The target is a bacterial DUF3263 domain-containing protein.

Target sequence: MGGDGGLTGEEVAVLALERRGWATPGAKERAIREELGLAPVRYYQLLNALLDAPRALAHDPVTVNRLRRVREVRRAERA

Starting nanobody, numbered sequentially along the chain: QVQLQESGGGLVQAGGSLRLSCAASGRISPILSMGWYRQAPGKEREFVATITIGGRTKYADSVKGRFTISRDNAKNTVYLQMNSLKPEDTAVYYCAASTTFNRGLGEKDDRVHYWGQGTQVTVSS

Structure prediction before any mutation:
Amino acid sequence: MGGDGGLTGEEVAVLALERRGWATPGAKERAIREELGLAPVRYYQLLNALLDAPRALAHDPVTVNRLRRVREVRRAERA
Amino acid sequence: QVQLQESGGGLVQAGGSLRLSCAASGRISPILSMGWYRQAPGKEREFVATITIGGRTKYADSVKGRFTISRDNAKNTVYLQMNSLKPEDTAVYYCAASTTFNRGLGEKDDRVHYWGQGTQVTVSS
Repeated sequence: MGGDGGLTGEEVAVLALERRGWATPGAKERAIREELGLAPVRYYQLLNALLDAPRALAHDPVTVNRLRRVREVRRAERA
Repeated sequence: QVQLQESGGGLVQAGGSLRLSCAASGRISPILSMGWYRQAPGKEREFVATITIGGRTKYADSVKGRFTISRDNAKNTVYLQMNSLKPEDTAVYYCAASTTFNRGLGEKDDRVHYWGQGTQVTVSS
């Protein structure tokens, strides 16, 4: 449905880029800028929102759960 | 398996405008880049314009300022607004799409994964 049922194309692409994985931070940033055409700030804003979204978990549970665990570890280290 | 369906071609007088559309369907997601290429009779297919899923655009020098590419990611549809048309714009216009991380679509068509069937644009003097 065109409303709120699924992810936008941009959201799917962000998850796909995270799922692919990247050898270096530089390679990842180049892909964000050149393959998606997104500024890194915009990319990470989308990613952070997706990690809290049940619809993103439903779409790609392996990637979302992995990234949620990374975020939880980092949050615990700061606490 | 992405299917691309163009529409909006036709006959127009020089100086006129047309808007091409191309809707993508099928099981593949996401479509990272979409674009337009064109082929005039007896010539090789040439780049016209591309747009990434995030909205970054590129244009051939011959169409800059006259053509505008845009996309509606919710509909998986790309548009080409063609203004100030000239007889040399006469060609079959092909929709193109890329679905993998491979530098996206650009001036060379060797990274195109899917092509549409093409729509004829004819600009009369």

All structures and binding outcomes here are computed predictions, and none has been measured.

## Candidate 1: P30Y

P30Y in CDR1 is predicted to bind far more weakly than the starting design. The proline rests against target V12 and A13, and with tyrosine the nanobody cannot be placed reliably. These small helical side chains probably suit a compact ring better than a bulky aromatic one.

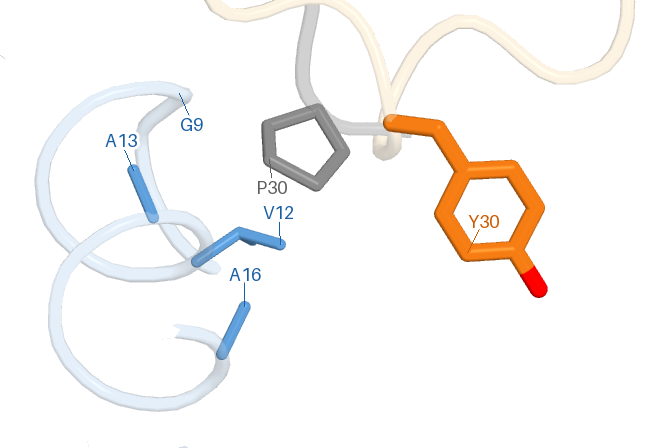
P30Y is overlaid on the earlier pose, with the old side chain gray, the new one orange and target G9, V12, A13 and A16 blue. Throughout, dashed lines are the polar contacts of just the one model drawn; the text follows the consensus of the predictions, so the two can differ.

## Candidate 2: G54R+F101M

G54R+F101M is predicted to be very harmful. In CDR2, G54 makes a backbone-to-backbone hydrogen bond with target L36, while F101 in CDR3 lies against target A16, L17, R20, W22, E35 and L36. The variant has no dependable binding mode. Crowding at 54 or loss of the aromatic ring could each be responsible.

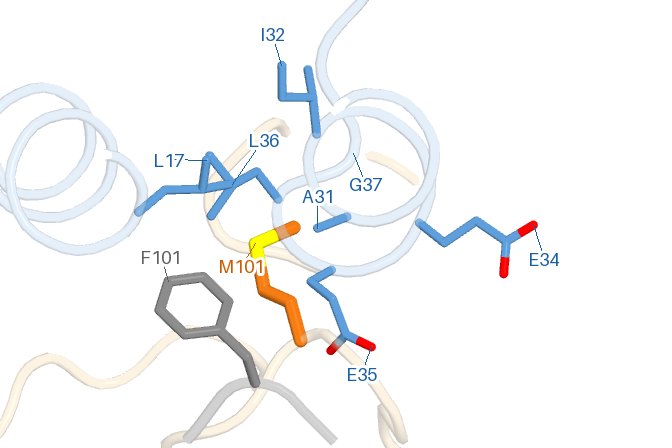
F101M is overlaid on the earlier pose near target L17, E35 and L36.

## Candidate 3: R103G+G104R

With R103G+G104R in CDR3, the nanobody is expected to be a stronger binder, and it becomes the best design so far. Both positions give up backbone hydrogen bonds to target E35: G103 now only grazes it, and R104 leans on target E34. Binder T52 gains contact with E35, while binder R56 loses its hydrogen bond to the target R33 backbone. The new packing may outweigh the lost bonds, but neither edit can be credited alone.

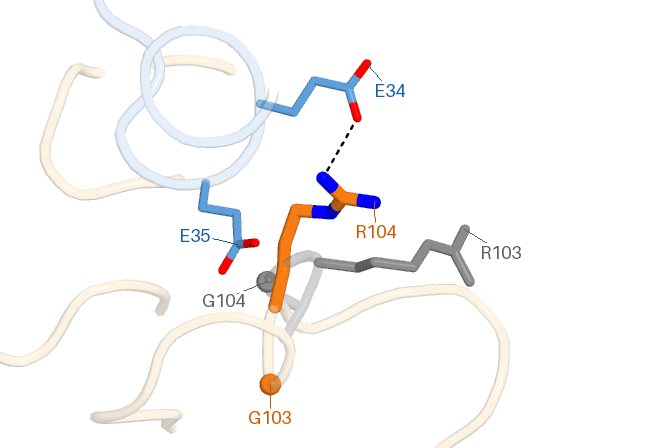
R103G+G104R is shown with target E34 and E35.

## Candidate 4: T99V+K108R

T99V+K108R is predicted to bind much more weakly than the best design so far. Neither CDR3 residue touches the target steadily beforehand, yet the variant's placement is uncertain. The contacts do not explain this, though a change in loop shape is possible.

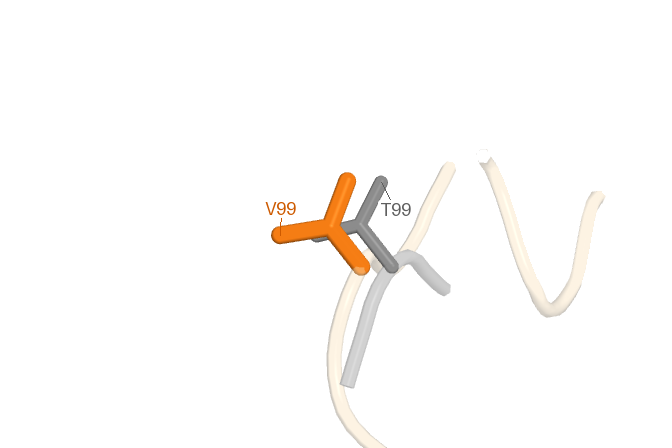
T99V is shown with no target residue close enough to draw.

## Candidate 5: R56M+R104G

R56M+R104G is predicted to be helpful, and both edits carry forward. In CDR2, M56 keeps the arginine's contact with target G37 and adds target E34, plausibly because methionine can lie along the nonpolar part of a glutamate. Position 104, a glycine again, leaves E34 and only brushes target E35, while binder G103 gains a backbone hydrogen bond to E35. Either change could supply the benefit.

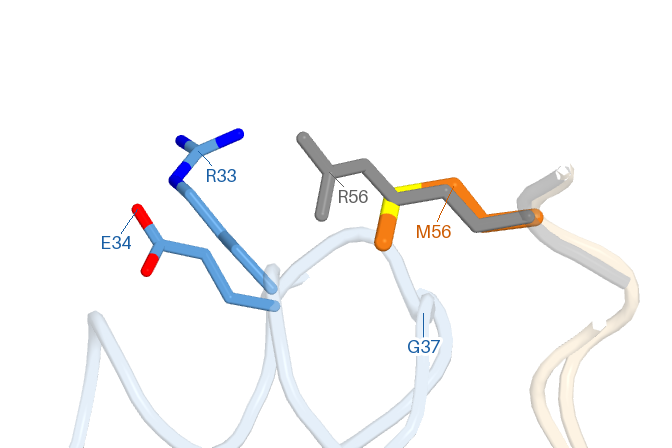
R56M is shown beside target R33, E34 and G37.

## Candidate 6: H113D

The nanobody with H113D is predicted to bind more tightly and becomes the best design so far. Neither histidine nor aspartate at this CDR3 position has a lasting target contact, but binder F101 gains a backbone hydrogen bond to target R20. The effect appears indirect, perhaps through loop conformation or charge.

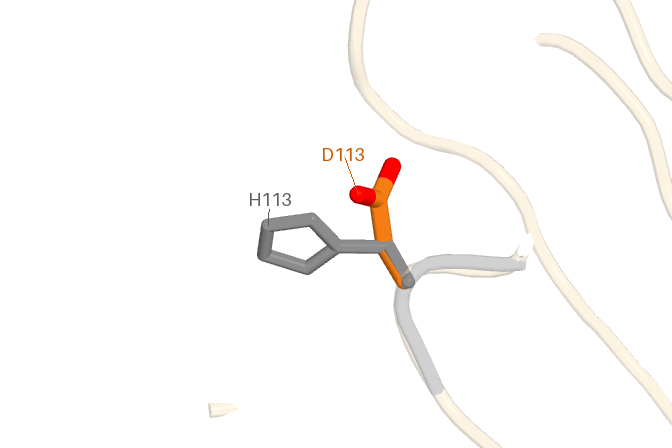
H113D is shown with no target residue within drawing distance.

## Candidate 7: F101G

F101G is expected to give a far weaker binder. It removes the ring that spans target A16, L17, R20, W22, E35 and L36, and no reliable complex is modelled without it. That ring probably anchors the interface by burying nonpolar surface, and glycine may also loosen the loop.

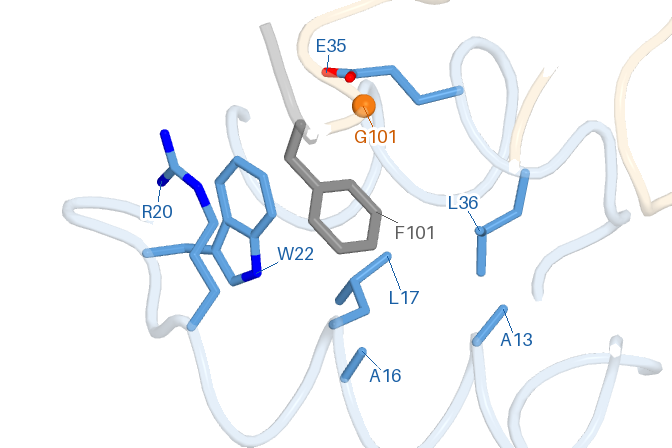
F101G is overlaid on the earlier pose among target A16, L17, R20, W22, E35 and L36.

## Candidate 8: I53L+G55I

I53L+G55I in CDR2 is predicted to be very harmful. I53 fits against target G9, E10, A13 and L36, whereas L53 only skims A13, E35 and L36, and I55 loses the glycine's faint touch on L36. Binder T52 loses its hold on target L36 and G37 and bonds to the target E34 backbone instead, while binder G54 gains a backbone bond with E35. The loop seems to slip out of register, though either edit could cause that.

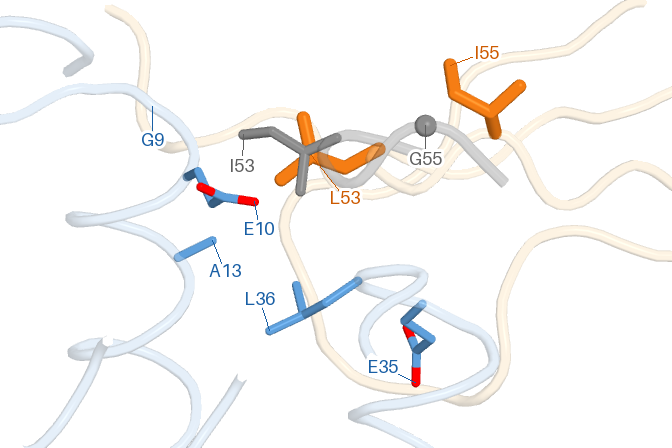
I53L+G55I is shown with target G9, E10, A13, E35 and L36.

## Candidate 9: G104S

G104S is predicted to bind more weakly. The glycine lightly touches target E35, and serine adds only a similarly faint contact with target E34. So small a difference does not explain the result.

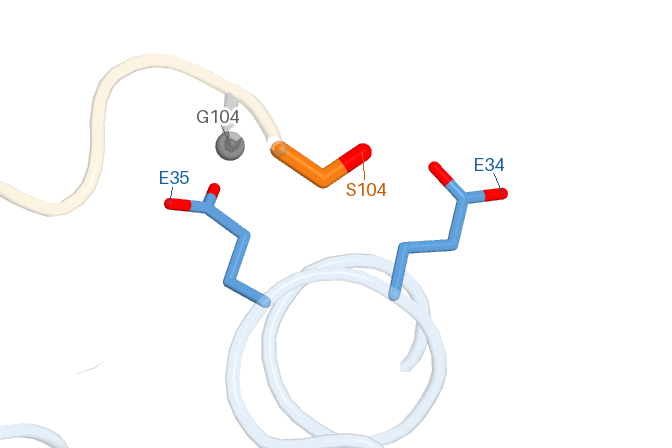
G104S is shown next to target E34 and E35.

## Candidate 10: S33I+K108R

A much weaker binder is expected from S33I+K108R. In CDR1, S33 grazes target E35 and I33 grazes both E34 and E35, while binder position 108 stays out of contact. Two backbone hydrogen bonds disappear, from binder F101 to target R20 and from binder G103 to target E35. Either edit may be displacing CDR3.

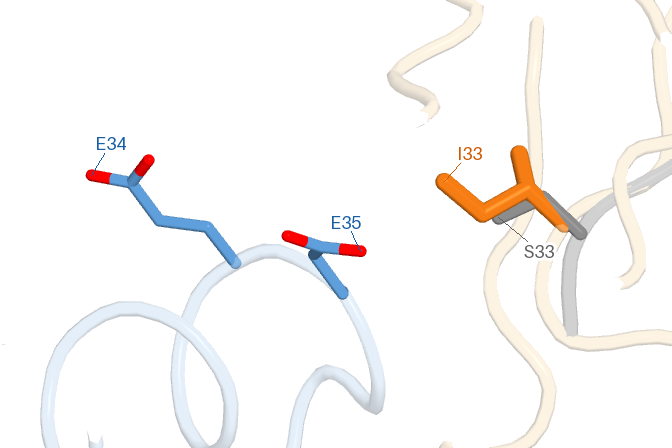
S33I is shown near target E34 and E35.

## Candidate 11: L32D+N102H

L32D+N102H is predicted to bind far more weakly. L32 in CDR1 lightly touches target A13, E35 and L36, and the backbone of binder N102 hydrogen-bonds to E35. The variant cannot be positioned with confidence. Aspartate would put a negative charge beside nonpolar residues and a glutamate, a plausible penalty, but the histidine may contribute too.

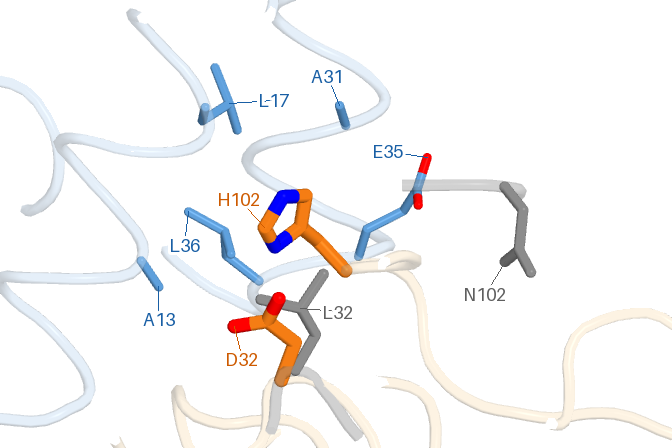
L32D+N102H is overlaid on the earlier pose near target A13, L17, A31, E35 and L36.

## Candidate 12: S33A+M56R

S33A+M56R is predicted to be harmless but no improvement, so the best design so far keeps S33 and M56. Alanine drops the serine's faint contact with target E35, and arginine retains target G37 while losing E34. Unless the edits offset each other, neither lost contact seems to matter much.

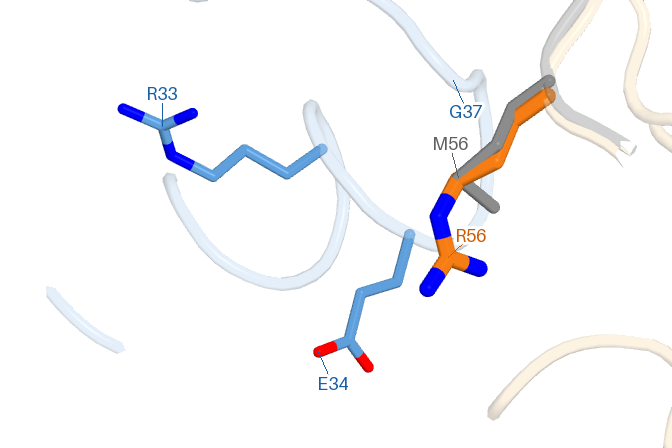
M56R is shown beside target R33, E34 and G37.

## Candidate 13: L32V

L32V is predicted to be very harmful. Leucine makes only glancing contacts with target A13, E35 and L36, yet valine leaves the binding mode unresolved. Being nonpolar is apparently not enough here, and leucine's length and shape may support the neighbouring binder loops.

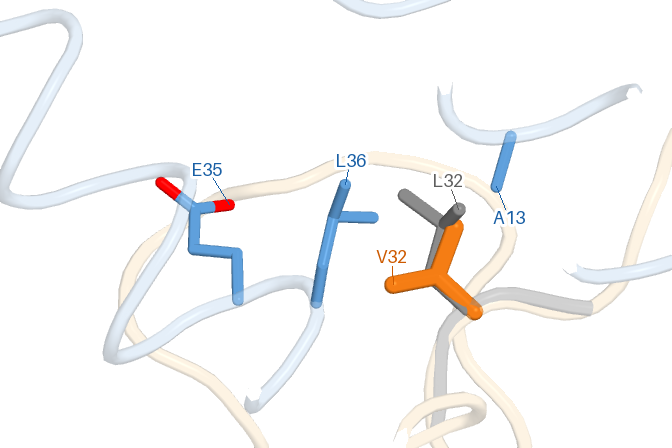
L32V is overlaid on the earlier pose near target A13, E35 and L36.

## Candidate 14: G55L+G103Q

G55L+G103Q is expected to be a weaker binder. L55 still brushes target L36, and Q103 keeps the backbone hydrogen bond to target E35. The losses lie elsewhere: binder T52 leaves target G37, and binder F101 loses its bond to target R20. Adding a side chain at either glycine may nudge the surrounding loop.

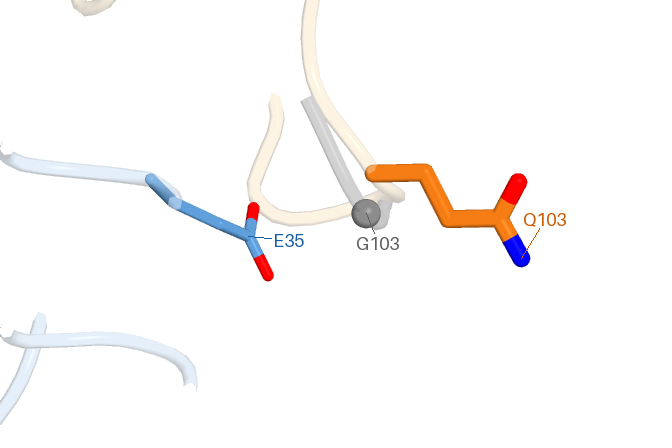
G103Q is shown with target E35.

## Candidate 15: P30W+G103R

With P30W+G103R, the nanobody is predicted to bind much more weakly. P30 sits against target V12 and A13 and G103 bonds to target E35, but the variant yields no trustworthy pose. Since the starting design makes that bond with R103, the bulky tryptophan is the likelier cause, although it is not tested alone.

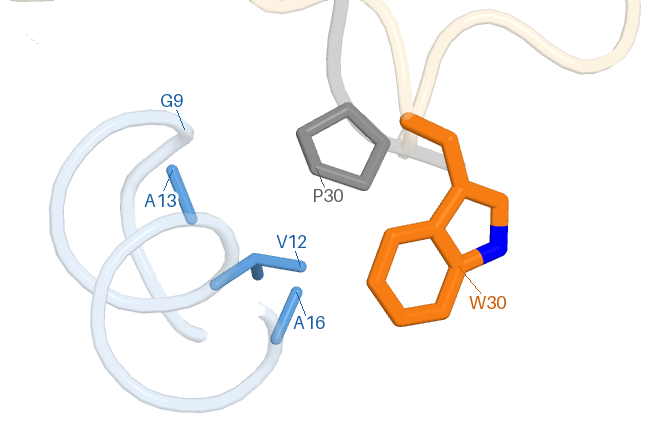
P30W is overlaid on the earlier pose near target G9, V12, A13 and A16.

## Candidate 16: L32H+G103K

L32H+G103K is predicted to do considerable harm. The leucine's light contacts with target A13, E35 and L36 and the glycine's bond to E35 give way to an uncertain placement. A polar ring at 32 may fit poorly, in line with that position's sensitivity, but the lysine's share is unknown.

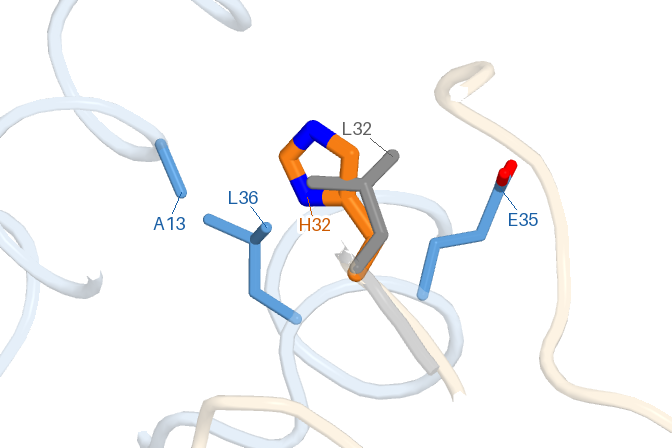
L32H is overlaid on the earlier pose beside target A13, E35 and L36.

## Candidate 17: M56G+G103S

M56G+G103S is expected to be a far weaker binder. G56 loses target E34 and scarcely reaches G37, while S103 trades the hydrogen bond to target E35 for a faint touch. Binder F101 also loses its bond to target R20. Loosening CDR2 and CDR3 together may account for the size of the drop.

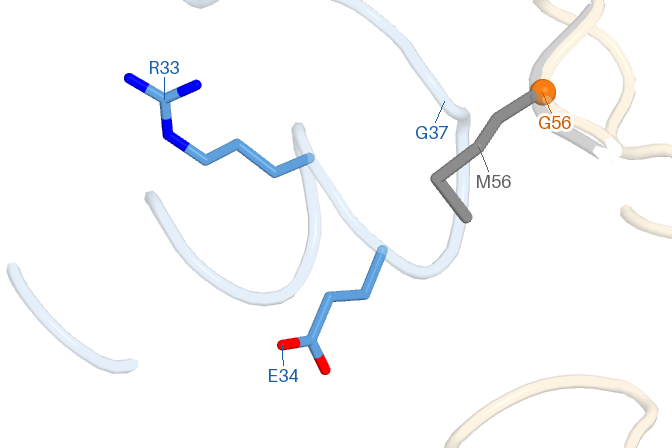
M56G is shown with target R33, E34 and G37.

## Candidate 18: P30M+I53V

P30M+I53V is predicted to bind far more weakly. P30 covers target V12 and A13, I53 covers target G9, E10, A13 and L36, and no convincing complex emerges once both are replaced. Methionine lacks proline's rigidity and valine is a carbon short of isoleucine, so either could spoil the fit against this helix.

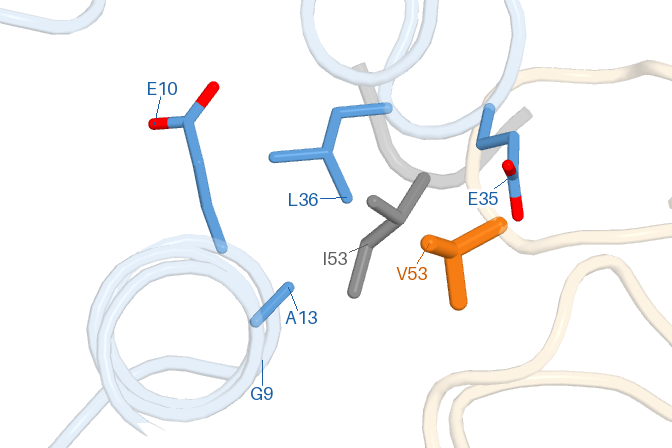
I53V is overlaid on the earlier pose near target G9, E10, A13, E35 and L36.

## The best design and what the target favors

The best design overall is candidate 6, which differs from the start by R56M+R103G+H113D. It is predicted to bind far more tightly than the start, with a confidently modelled interface.

Final sequence: QVQLQESGGGLVQAGGSLRLSCAASGRISPILSMGWYRQAPGKEREFVATITIGGMTKYADSVKGRFTISRDNAKNTVYLQMNSLKPEDTAVYYCAASTTFNGGLGEKDDRVDYWGQGTQVTVSS

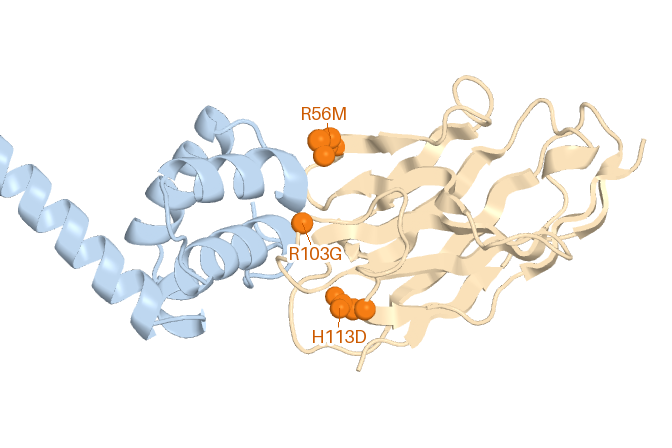
The final complex is shown with the target pale blue, the binder pale orange and the side chains that differ from the start as orange spheres.

The predictions favor closely fitted nonpolar side chains against the target's helical surface. Binder F101 supplies an aromatic ring for the patch around target L17, W22 and L36. A compact P30 meets target V12 and A13, and a branched I53 bridges target G9, E10, A13 and L36. Leucine is preferred at binder position 32 despite its slight contacts.

The favored hydrogen bonds all involve backbone atoms. Binder T52 and G54 hold the main chain of target L36, the backbones of binder N102 and G103 engage target E35, and that of binder F101 reaches target R20. The best design has glycine at 54, 55, 103 and 104, although only 104 is tested alone, where glycine beats serine. Aspartate is favored over histidine at 113, and a long side chain, methionine or arginine, appears suitable at 56.

The predictions argue against bulky aromatics at binder position 30, replacing L32 and removing the ring of F101. On the evidence of paired edits only, they also discourage changing I53, adding large side chains at 54 or 55, cutting 56 back to glycine and introducing K108R. Even conservative swaps, and edits away from the contact surface, can accompany a large predicted loss against this target.